A nanobody against the ATP synthase epsilon chain, one mutation at a time

The target was the ATP synthase epsilon chain from Pseudobdellovibrionaceae, a small subunit of the enzyme that makes ATP. The binder was a nanobody, a single antibody domain that usually grips through three loops, CDR1 to CDR3. Every pose and every verdict on binding here came from computer modelling, and nothing was measured at the bench.

Target sequence: MFKLNFATPDKKVVTDMELEEITLPAFSGELNVLPGHSPLMTTLEAGILKYRLKNGQTDKVAISWGYCQISTEAVNVLAETAVHADEIEVKVVEEHLKQFENKLATESLDEVDWEKTRHEIGRLKAEIDLVGENKKH
Starting nanobody: QVQLQESGGGLVQAGGSLRLSCAASGSNLEILEGGWYRQAPGKLRELVAAIDINGITKYADSVKGRFTISRDNAKNTVYLQMNSLKAEDTAVYYCNAFILVSDSAGHYWGQGTQVTVSS

The predicted pose of the binder on its target:
């Protein structure tokens, strides 16, 4: 009845599964969506995406950016990247984050390099946040 | 193929106003989020204002109450109304937009427009 589709260019994370609840890192902050939510389209920022399916399956995923379309029948999420906590090497991510933050603070970047650097910082922060959230369990 | 064109910059006295425009050109496009960034000489580029597809806005603290971001979806254009301008607002202003083209989305930048506020 109310379905979730969640993909990146590289993989399909969820295909046509009945959705109970999804929480998204939207433009205005955390957006919680249940069946019956009004139609909406929004951008997604780097952050943690969480969902629960009617079959009991739950998941938490770090995303870099994306967009979400909500209709009466479905939530469709397309993210640039999607990474689970067990795919994250925390010390490597922390070192890369320091490198990109320093680059942003100290170098004169053109628009392409500035965008890439800002993008990577957001993505890496989301990954660190996901690992931190999972350790609280 | 998608291009952003800024306009409306220039020289203005302190206390004056300018209206910046950012028009997106291309086929089958939809602006999901638009924004204005600025960069003064010797400083890092900073967010000034952003607006999403639903009309929700964000502003830098330094411009709240003076600047207003808006959009016209029929024209694929994002606007920045800048009032009560100060010398500190002098910078190159860059339009940025997160644009859906057919089934693919991405970030695009304009080339920038100079705003100079004189005393």
């Amino acid at each position: 009845m109310f379905k979730l589709n969640f993909a990146t260019p590289d993989k399909k994370v969820v295909t046509d599964m009945e959705l109970e609840e999804i929480t998204l890192p939207a433009f205005s902050g955390e957006l919680n969506v249940l069946p019956g939510h009004s139609p909406l389209m929004t951008t997604l920022e780097a952050g943690i995406l969480k969902y629960r399916l009617k079959n009991g399956q739950t998941d938490k995923v770090a995303i870099s950016w994306g967009y979400c379309q909500i209709s009466t029948e479905a939530v469709n999420v397309l993210a640039e990247t999607a990474v689970h906590a067990d795919e994250i090497e925390v010390k490597v991510v922390e070192e890369h984050l320091k490198q990109f933050e320093n680059k942003l603070a100290t170098e004169s970047l053109d628009e392409v390099d500035w965008e890439k650097t800002r993008h990577e910082i957001g993505r890496l922060k989301a990954e660190i946040d996901l690992v931190g959230e999972n350790k609280k369990h | 193929q998608v291009q952003l064109q800024e306009s409306g910059g220039g020289l203005v006295q302190a206390g004056g106003s300018l209206r910046l425009s950012c028009a997106a050109s291309g086929s089958n496009l939809e602006i999901l989020e638009g924004g204005w960034y600025r960069q003064a000489p010797g400083k890092l580029r900073e967010l000034v204002a952003a607006i999403d597809i639903n009309g929700i806005t964000k502003y830098a603290d330094s411009v709240k109450g003076r600047f207003t971001i808006s959009r016209d979806n029929a024209k694929n254009t994002v606007y920045l109304q800048m009032n009560s301008l100060k010398a500190e607002d002098t910078a190159v202003y860059y339009c940025n937009a997160f644009i859906l083209v057919s089934d693919s989305a991405g970030h695009y930048w304009g080339q920038g427009t100079q705003v100079t506020v004189s005393s």

Residues were numbered straight along each chain, not by an antibody scheme. In the starting model, CDR1 and CDR2 lay over the target's F27 and its strand from L40 to L44. There the binder's E33 hydrogen-bonded to T43, I53 packed against M41, and K58 paired its charge with E45. CDR3 covered W65, G66 and Y67, with F98 at its center. Beside the loops, the binder's framework residues Y37, R45 and W109 rested on W114, in a helix near the target's C-terminal end. That was our first baseline.

Trial 1. The mutation was F98Y, in CDR3. F98 lay against the target's T43, W65 and G66. F98Y was predicted to improve binding to the target, so it was carried forward. Y98 kept the same three neighbors, while elsewhere the binder's R45 gained a salt bridge to E111 and H107 a hydrogen bond to E115. Tyrosine keeps the aromatic ring and adds a polar hydroxyl, which may suit this mixed surface, though the contacts at 98 itself did not show why.

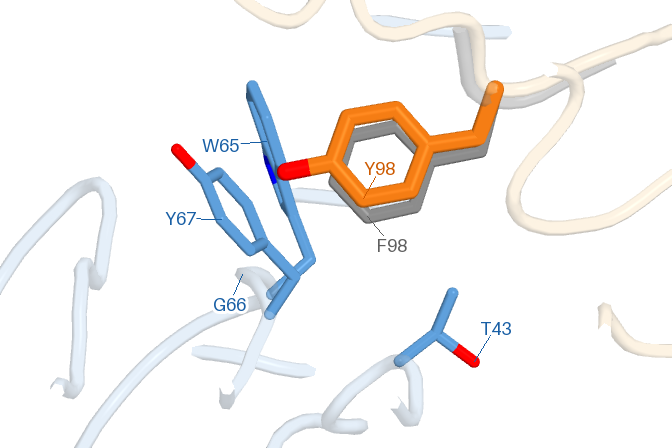
Close-up of F98Y, with the old side chain in gray, the new one in orange and the target's T43, W65, G66 and Y67 in blue. These views use one predicted model apiece and draw its polar contacts as dashes; only those that persist from model to model count as bonds in the text.

Trial 2. Three mutations came together: E33R in CDR1, I56A in CDR2 and S104L in CDR3. E33 touched F27 and hydrogen-bonded to T43, I56 packed on F27 and S28, and S104 had no steady contact with the target. Next to the baseline, the triple variant was modelled as binding the target better, and all three mutations were kept. R33 still reached F27 and T43, and now also W65 and E45, the last through a salt bridge. A56 kept only F27, and L104 still touched nothing steadily. The binder's D52 gained hydrogen bonds to T42 and T43, while H107 lost its contacts with E115. Swapping a negative charge for a positive one beside E45 probably helped, but the trial could not divide the credit.

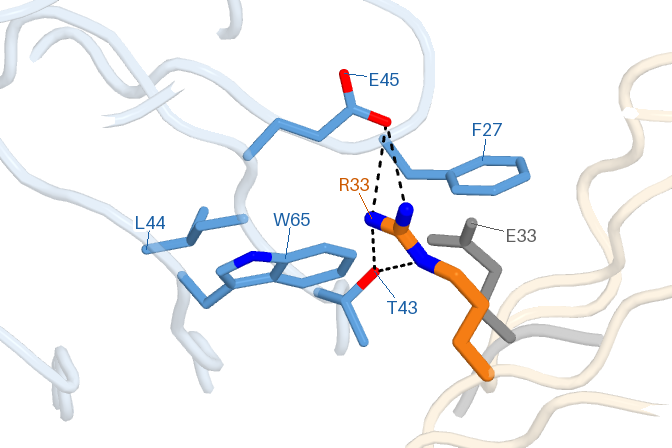
Close-up of E33R beside the target's F27, T43, L44, E45 and W65.

Trial 3. The mutation was D52K, in CDR2. D52 packed on F27, T42 and T43 and hydrogen-bonded to both threonines. Carrying D52K, the binder was, in relation to the baseline, predicted to be severely impaired in binding, so D52 stayed. The whole nanobody settled in a different pose, with K52 forming a salt bridge to the target's E89. Lysine is longer and carries the opposite charge, so it probably could not replace aspartate's bonds to the threonines.

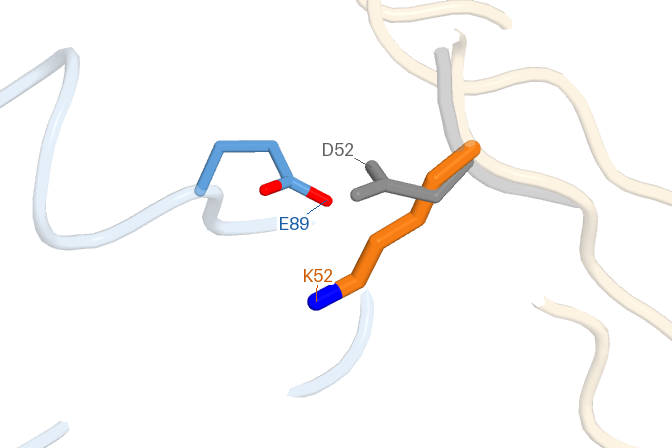
Close-up of D52K, with the old binder laid onto the new pose and the target's E89 drawn.

Trial 4. The mutation was R33H, at the CDR1 position that had just become arginine. R33 packed on F27, T43, E45 and W65, hydrogen-bonded to T43 and held the salt bridge to E45. After R33H, the predicted affinity for the target was much lower, and R33 stayed. The model gave no placement firm enough to read new contacts from. Histidine is shorter and mostly uncharged at neutral pH, so the pairing with E45 was probably weakened or lost.

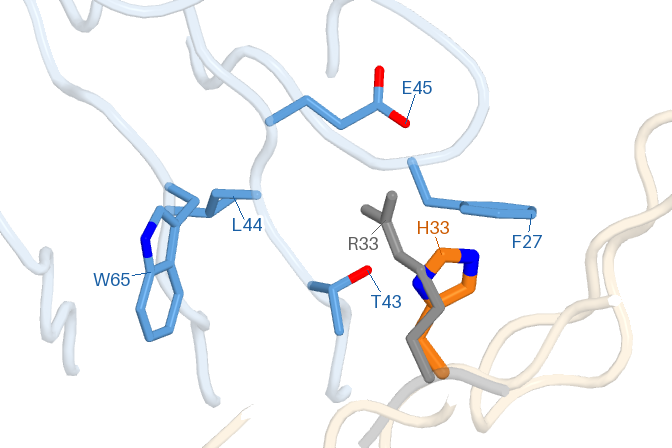
Close-up of R33H beside the target's F27, T43, L44, E45 and W65.

Trial 5. The mutation was N54D, in CDR2. N54 rested on L40, and its side chain hydrogen-bonded to the backbone of M41. N54D appeared to have almost no effect on predicted binding, and it was not carried forward. D54 packed on M41 without that hydrogen bond, while the binder's Y98 picked up one to E80. Aspartate is nearly the same size as asparagine, which may be why the site tolerated it.

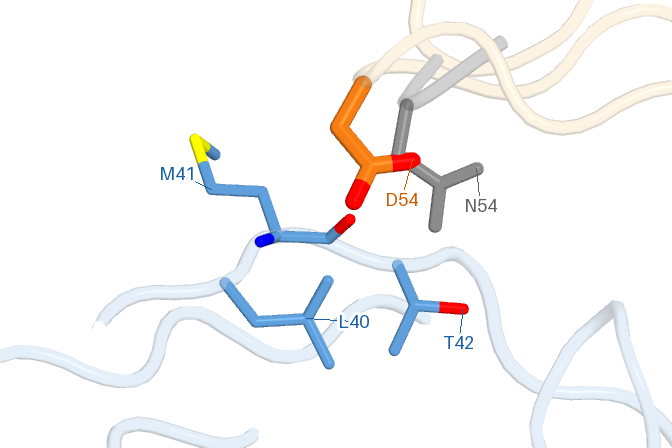
Close-up of N54D beside the target's L40, M41 and T42.

Trial 6. The mutation was I53Q, also in CDR2. I53 packed on M41 and T42. Next to the baseline, the I53Q variant was predicted to bind the target far worse, so isoleucine stayed. With no reliable pose, the fate of Q53 could not be read. The likely reason is polarity: glutamine gives up greasy surface that had been resting on M41.

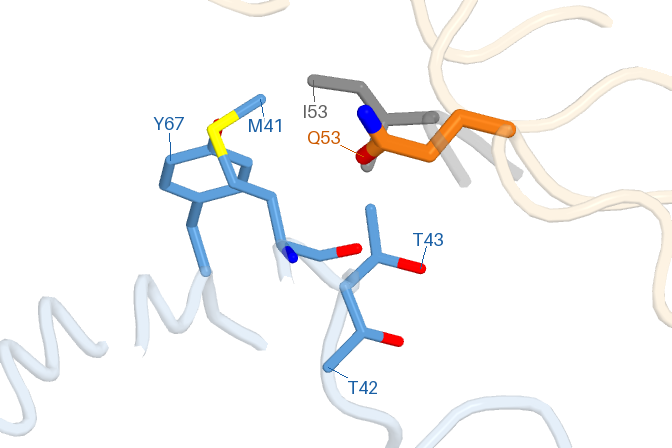
Close-up of I53Q beside the target's M41, T42, T43 and Y67.

Trial 7. Three mutations came together: D52T and A56I in CDR2, and H107N in CDR3. D52 held T42 and T43, A56 touched F27, and H107 now packed on W65 and hydrogen-bonded to E80. Carrying all three, the binder was, in relation to the baseline, much impaired in predicted binding, and none was kept. No dependable pose emerged. Threonine lacks aspartate's charge, which may have weakened the hold on the threonines, but the blame could not be assigned.

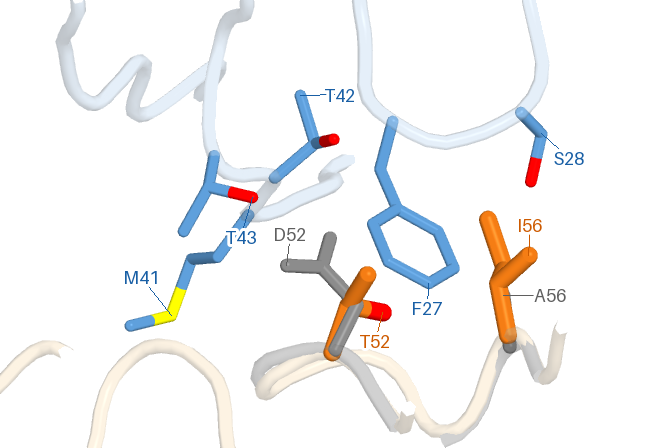
Close-up of D52T and A56I, with the variant laid onto the earlier design's pose and the target's F27, S28, M41, T42 and T43 drawn.

Trial 8. The mutation was H107D, in CDR3, where H107 packed on W65 and hydrogen-bonded to E80. After H107D, the predicted affinity for the target was far lower, and histidine stayed. D107 sat against E115, and D52 lost its hydrogen bonds to T42 and T43. Two negative charges side by side repel, which probably made this a poor place for aspartate.

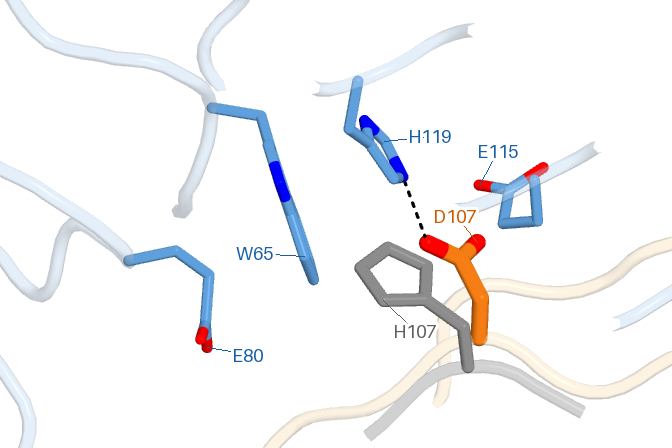
Close-up of H107D beside the target's W65, E80, E115 and H119.

Trial 9. The mutation was H107F, at the same position, with the same old contacts to W65 and E80. H107F was predicted to improve binding to the target, and it joined the baseline. F107 gave up the bond to E80 but packed on W65, E115 and H119. A larger, uncharged aromatic ring probably suits the neighborhood of W65 and H119.

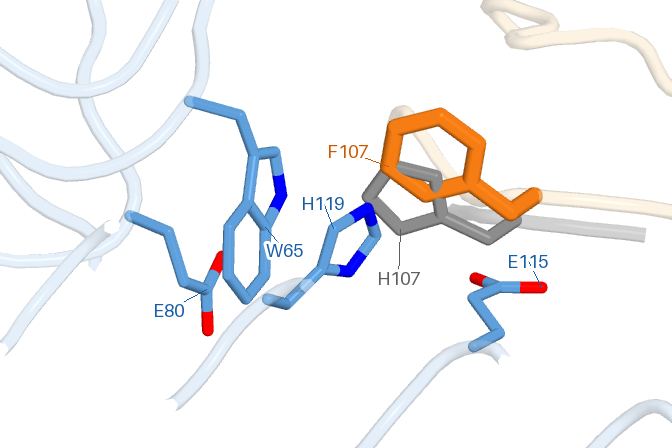
Close-up of H107F beside the target's W65, E80, E115 and H119.

Trial 10. Three CDR3 mutations came together: S102N, D103G and A105P. S102 and D103 had no steady contact with the target, and A105 only grazed Y67. Next to the baseline, this variant was modelled as binding the target far worse, and none was kept. The pose was too uncertain to interpret. Since so little contact was at stake, a change in the loop's shape is a fair guess: glycine loosens a chain and proline stiffens it.

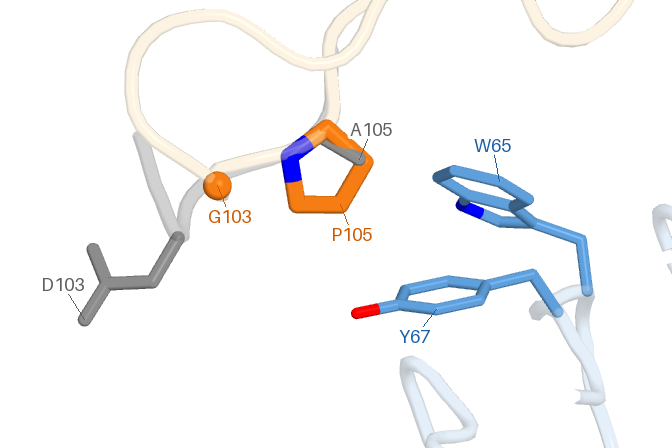
Close-up of A105P and D103G near the target's W65 and Y67.

Trial 11. The mutations were R33E, Y98L and F107H. R33 packed on F27 and T43, bonded to T43 and paired with E45; Y98 lay on T43, W65 and G66; F107 covered W65, E115 and H119. Carrying all three, the binder was, in relation to the baseline, greatly impaired in predicted binding, and the baseline stood. E33 kept F27 and T43 but lost the salt bridge, L98 lost G66, and H107 hardly met E115. D52 also lost its threonine bonds. Lost charge pairing and lost aromatic surface may both have contributed, in unknown shares.

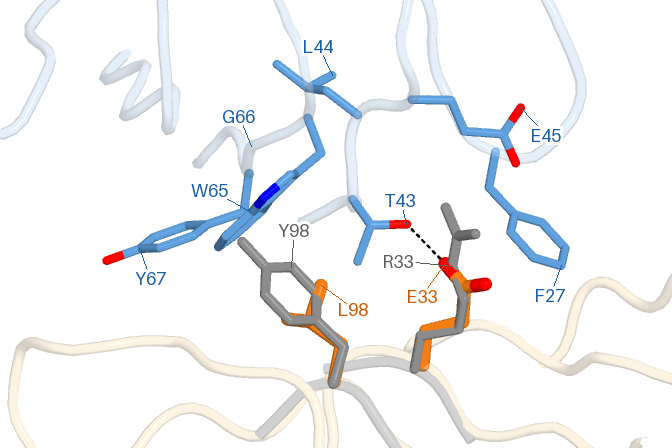
Close-up of R33E and Y98L beside the target's F27, T43, L44, E45, W65, G66 and Y67.

Trial 12. The mutation was N28D, in CDR1, where N28 had no steady contact with the target. After N28D, the predicted affinity was about the same, and the mutation was not carried forward. D28 touched nothing steadily either, though the binder's R45 lost its salt bridge to E111. The site probably lies too far from the target to matter much.

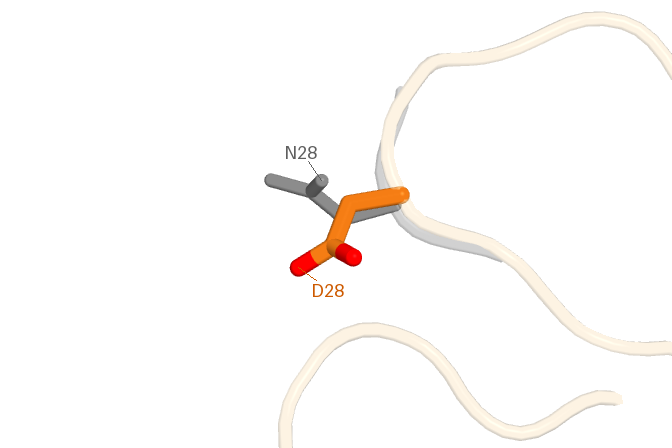
Close-up of N28D, where no target residue is near enough to be drawn.

Trial 13. The mutation was N54Y, in CDR2. N54 still packed on L40 and hydrogen-bonded to the backbone of M41. N54Y appeared to impair predicted binding badly, and asparagine stayed. No trustworthy pose came back. Aspartate had been tolerated here, so bulk is the likelier problem: tyrosine is much larger than either.

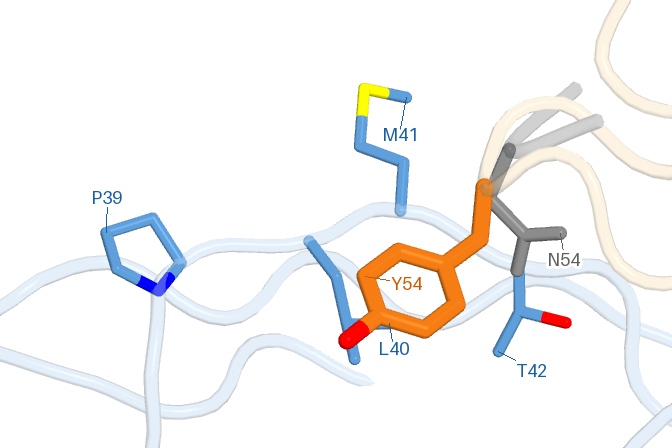
Close-up of N54Y beside the target's P39, L40, M41 and T42.

Trial 14. The mutations were D52M and K58Y in CDR2 and N96Y in CDR3. D52 packed on F27 and T43 and bonded to T42 and T43; K58 packed on F27, hydrogen-bonded to its backbone and paired with E45; N96 just brushed E115. Next to the baseline, the variant was predicted to bind the target far worse, and none was kept. The binder moved to another pose, with M52 on the target's A105, T106 and S108, Y58 on L109 and D110, and Y96 on W114. Two charged side chains had been replaced by uncharged ones, which probably cost the original grip, though no single mutation can be blamed.

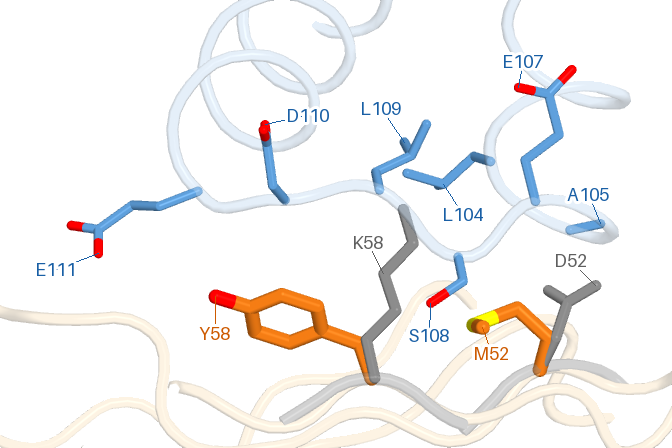
Close-up of D52M and K58Y, with the old binder laid onto the new pose and the target's L104, A105, E107, S108, L109, D110 and E111 drawn.

Trial 15. The mutation was A105K, in CDR3, where the binder's A105 made only a slight contact with Y67. Carrying A105K, the binder was, in relation to the baseline, strongly impaired in predicted binding, and alanine stayed. The model was not sure enough of the pose to show where K105 went. A long, charged side chain probably fits poorly where a small, neutral one had been.

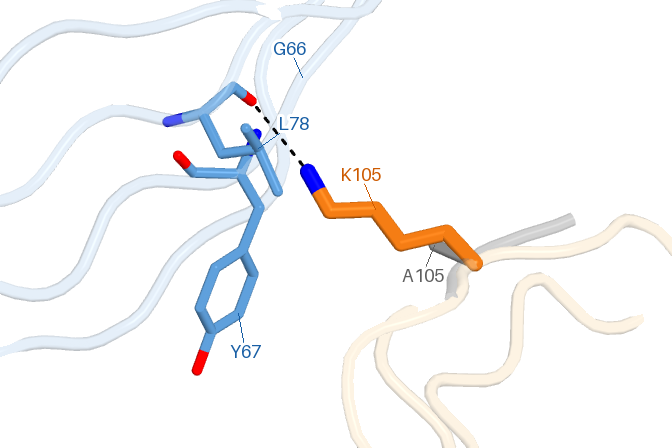
Close-up of A105K near the target's G66, Y67 and L78.

The overall best was therefore the variant from trial 9, which carried E33R, I56A, F98Y, S104L and H107F and was predicted to bind far better than the starting design.

Final nanobody: QVQLQESGGGLVQAGGSLRLSCAASGSNLEILRGGWYRQAPGKLRELVAAIDINGATKYADSVKGRFTISRDNAKNTVYLQMNSLKAEDTAVYYCNAYILVSDLAGFYWGQGTQVTVSS

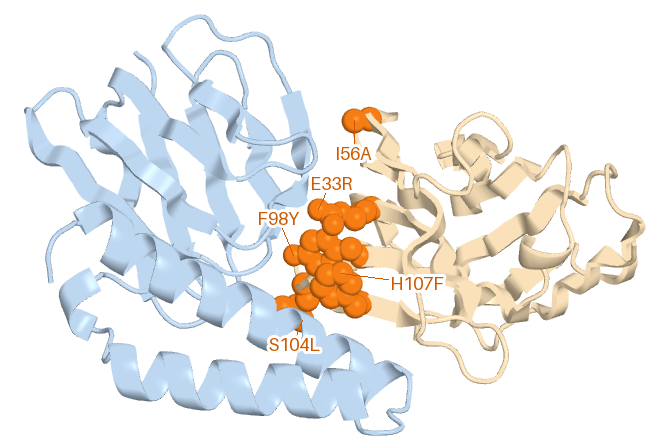
The whole final complex, with the target in pale blue, the binder in pale orange and the side chains that differ from the start as orange spheres.

What did this target want from a binder? Around T42, T43 and E45, the predictions favored a matched set of charges. Aspartate at 52 bonded to the threonines, and lysine there did badly by itself; threonine and methionine failed only in company. Arginine at 33 paired with E45 and clearly beat histidine, while the case against glutamate rests on grouped mutations. K58 paired with E45 too, but was never tested alone. Over L40 and M41, the predictions favored a greasy isoleucine at 53 and a small side chain at 54, asparagine or aspartate but not tyrosine. Over W65 they favored aromatics: tyrosine at 98, slightly more polar than phenylalanine, and phenylalanine at 107, where a negative charge beside E115 was best avoided. Position 105 favored a small residue over lysine. Position 28 hardly mattered, and the separate worth of A56 and L104 stayed unknown. The framework contacts of Y37, R45 and W109 with W114 were never varied, so keeping them is the cautious choice.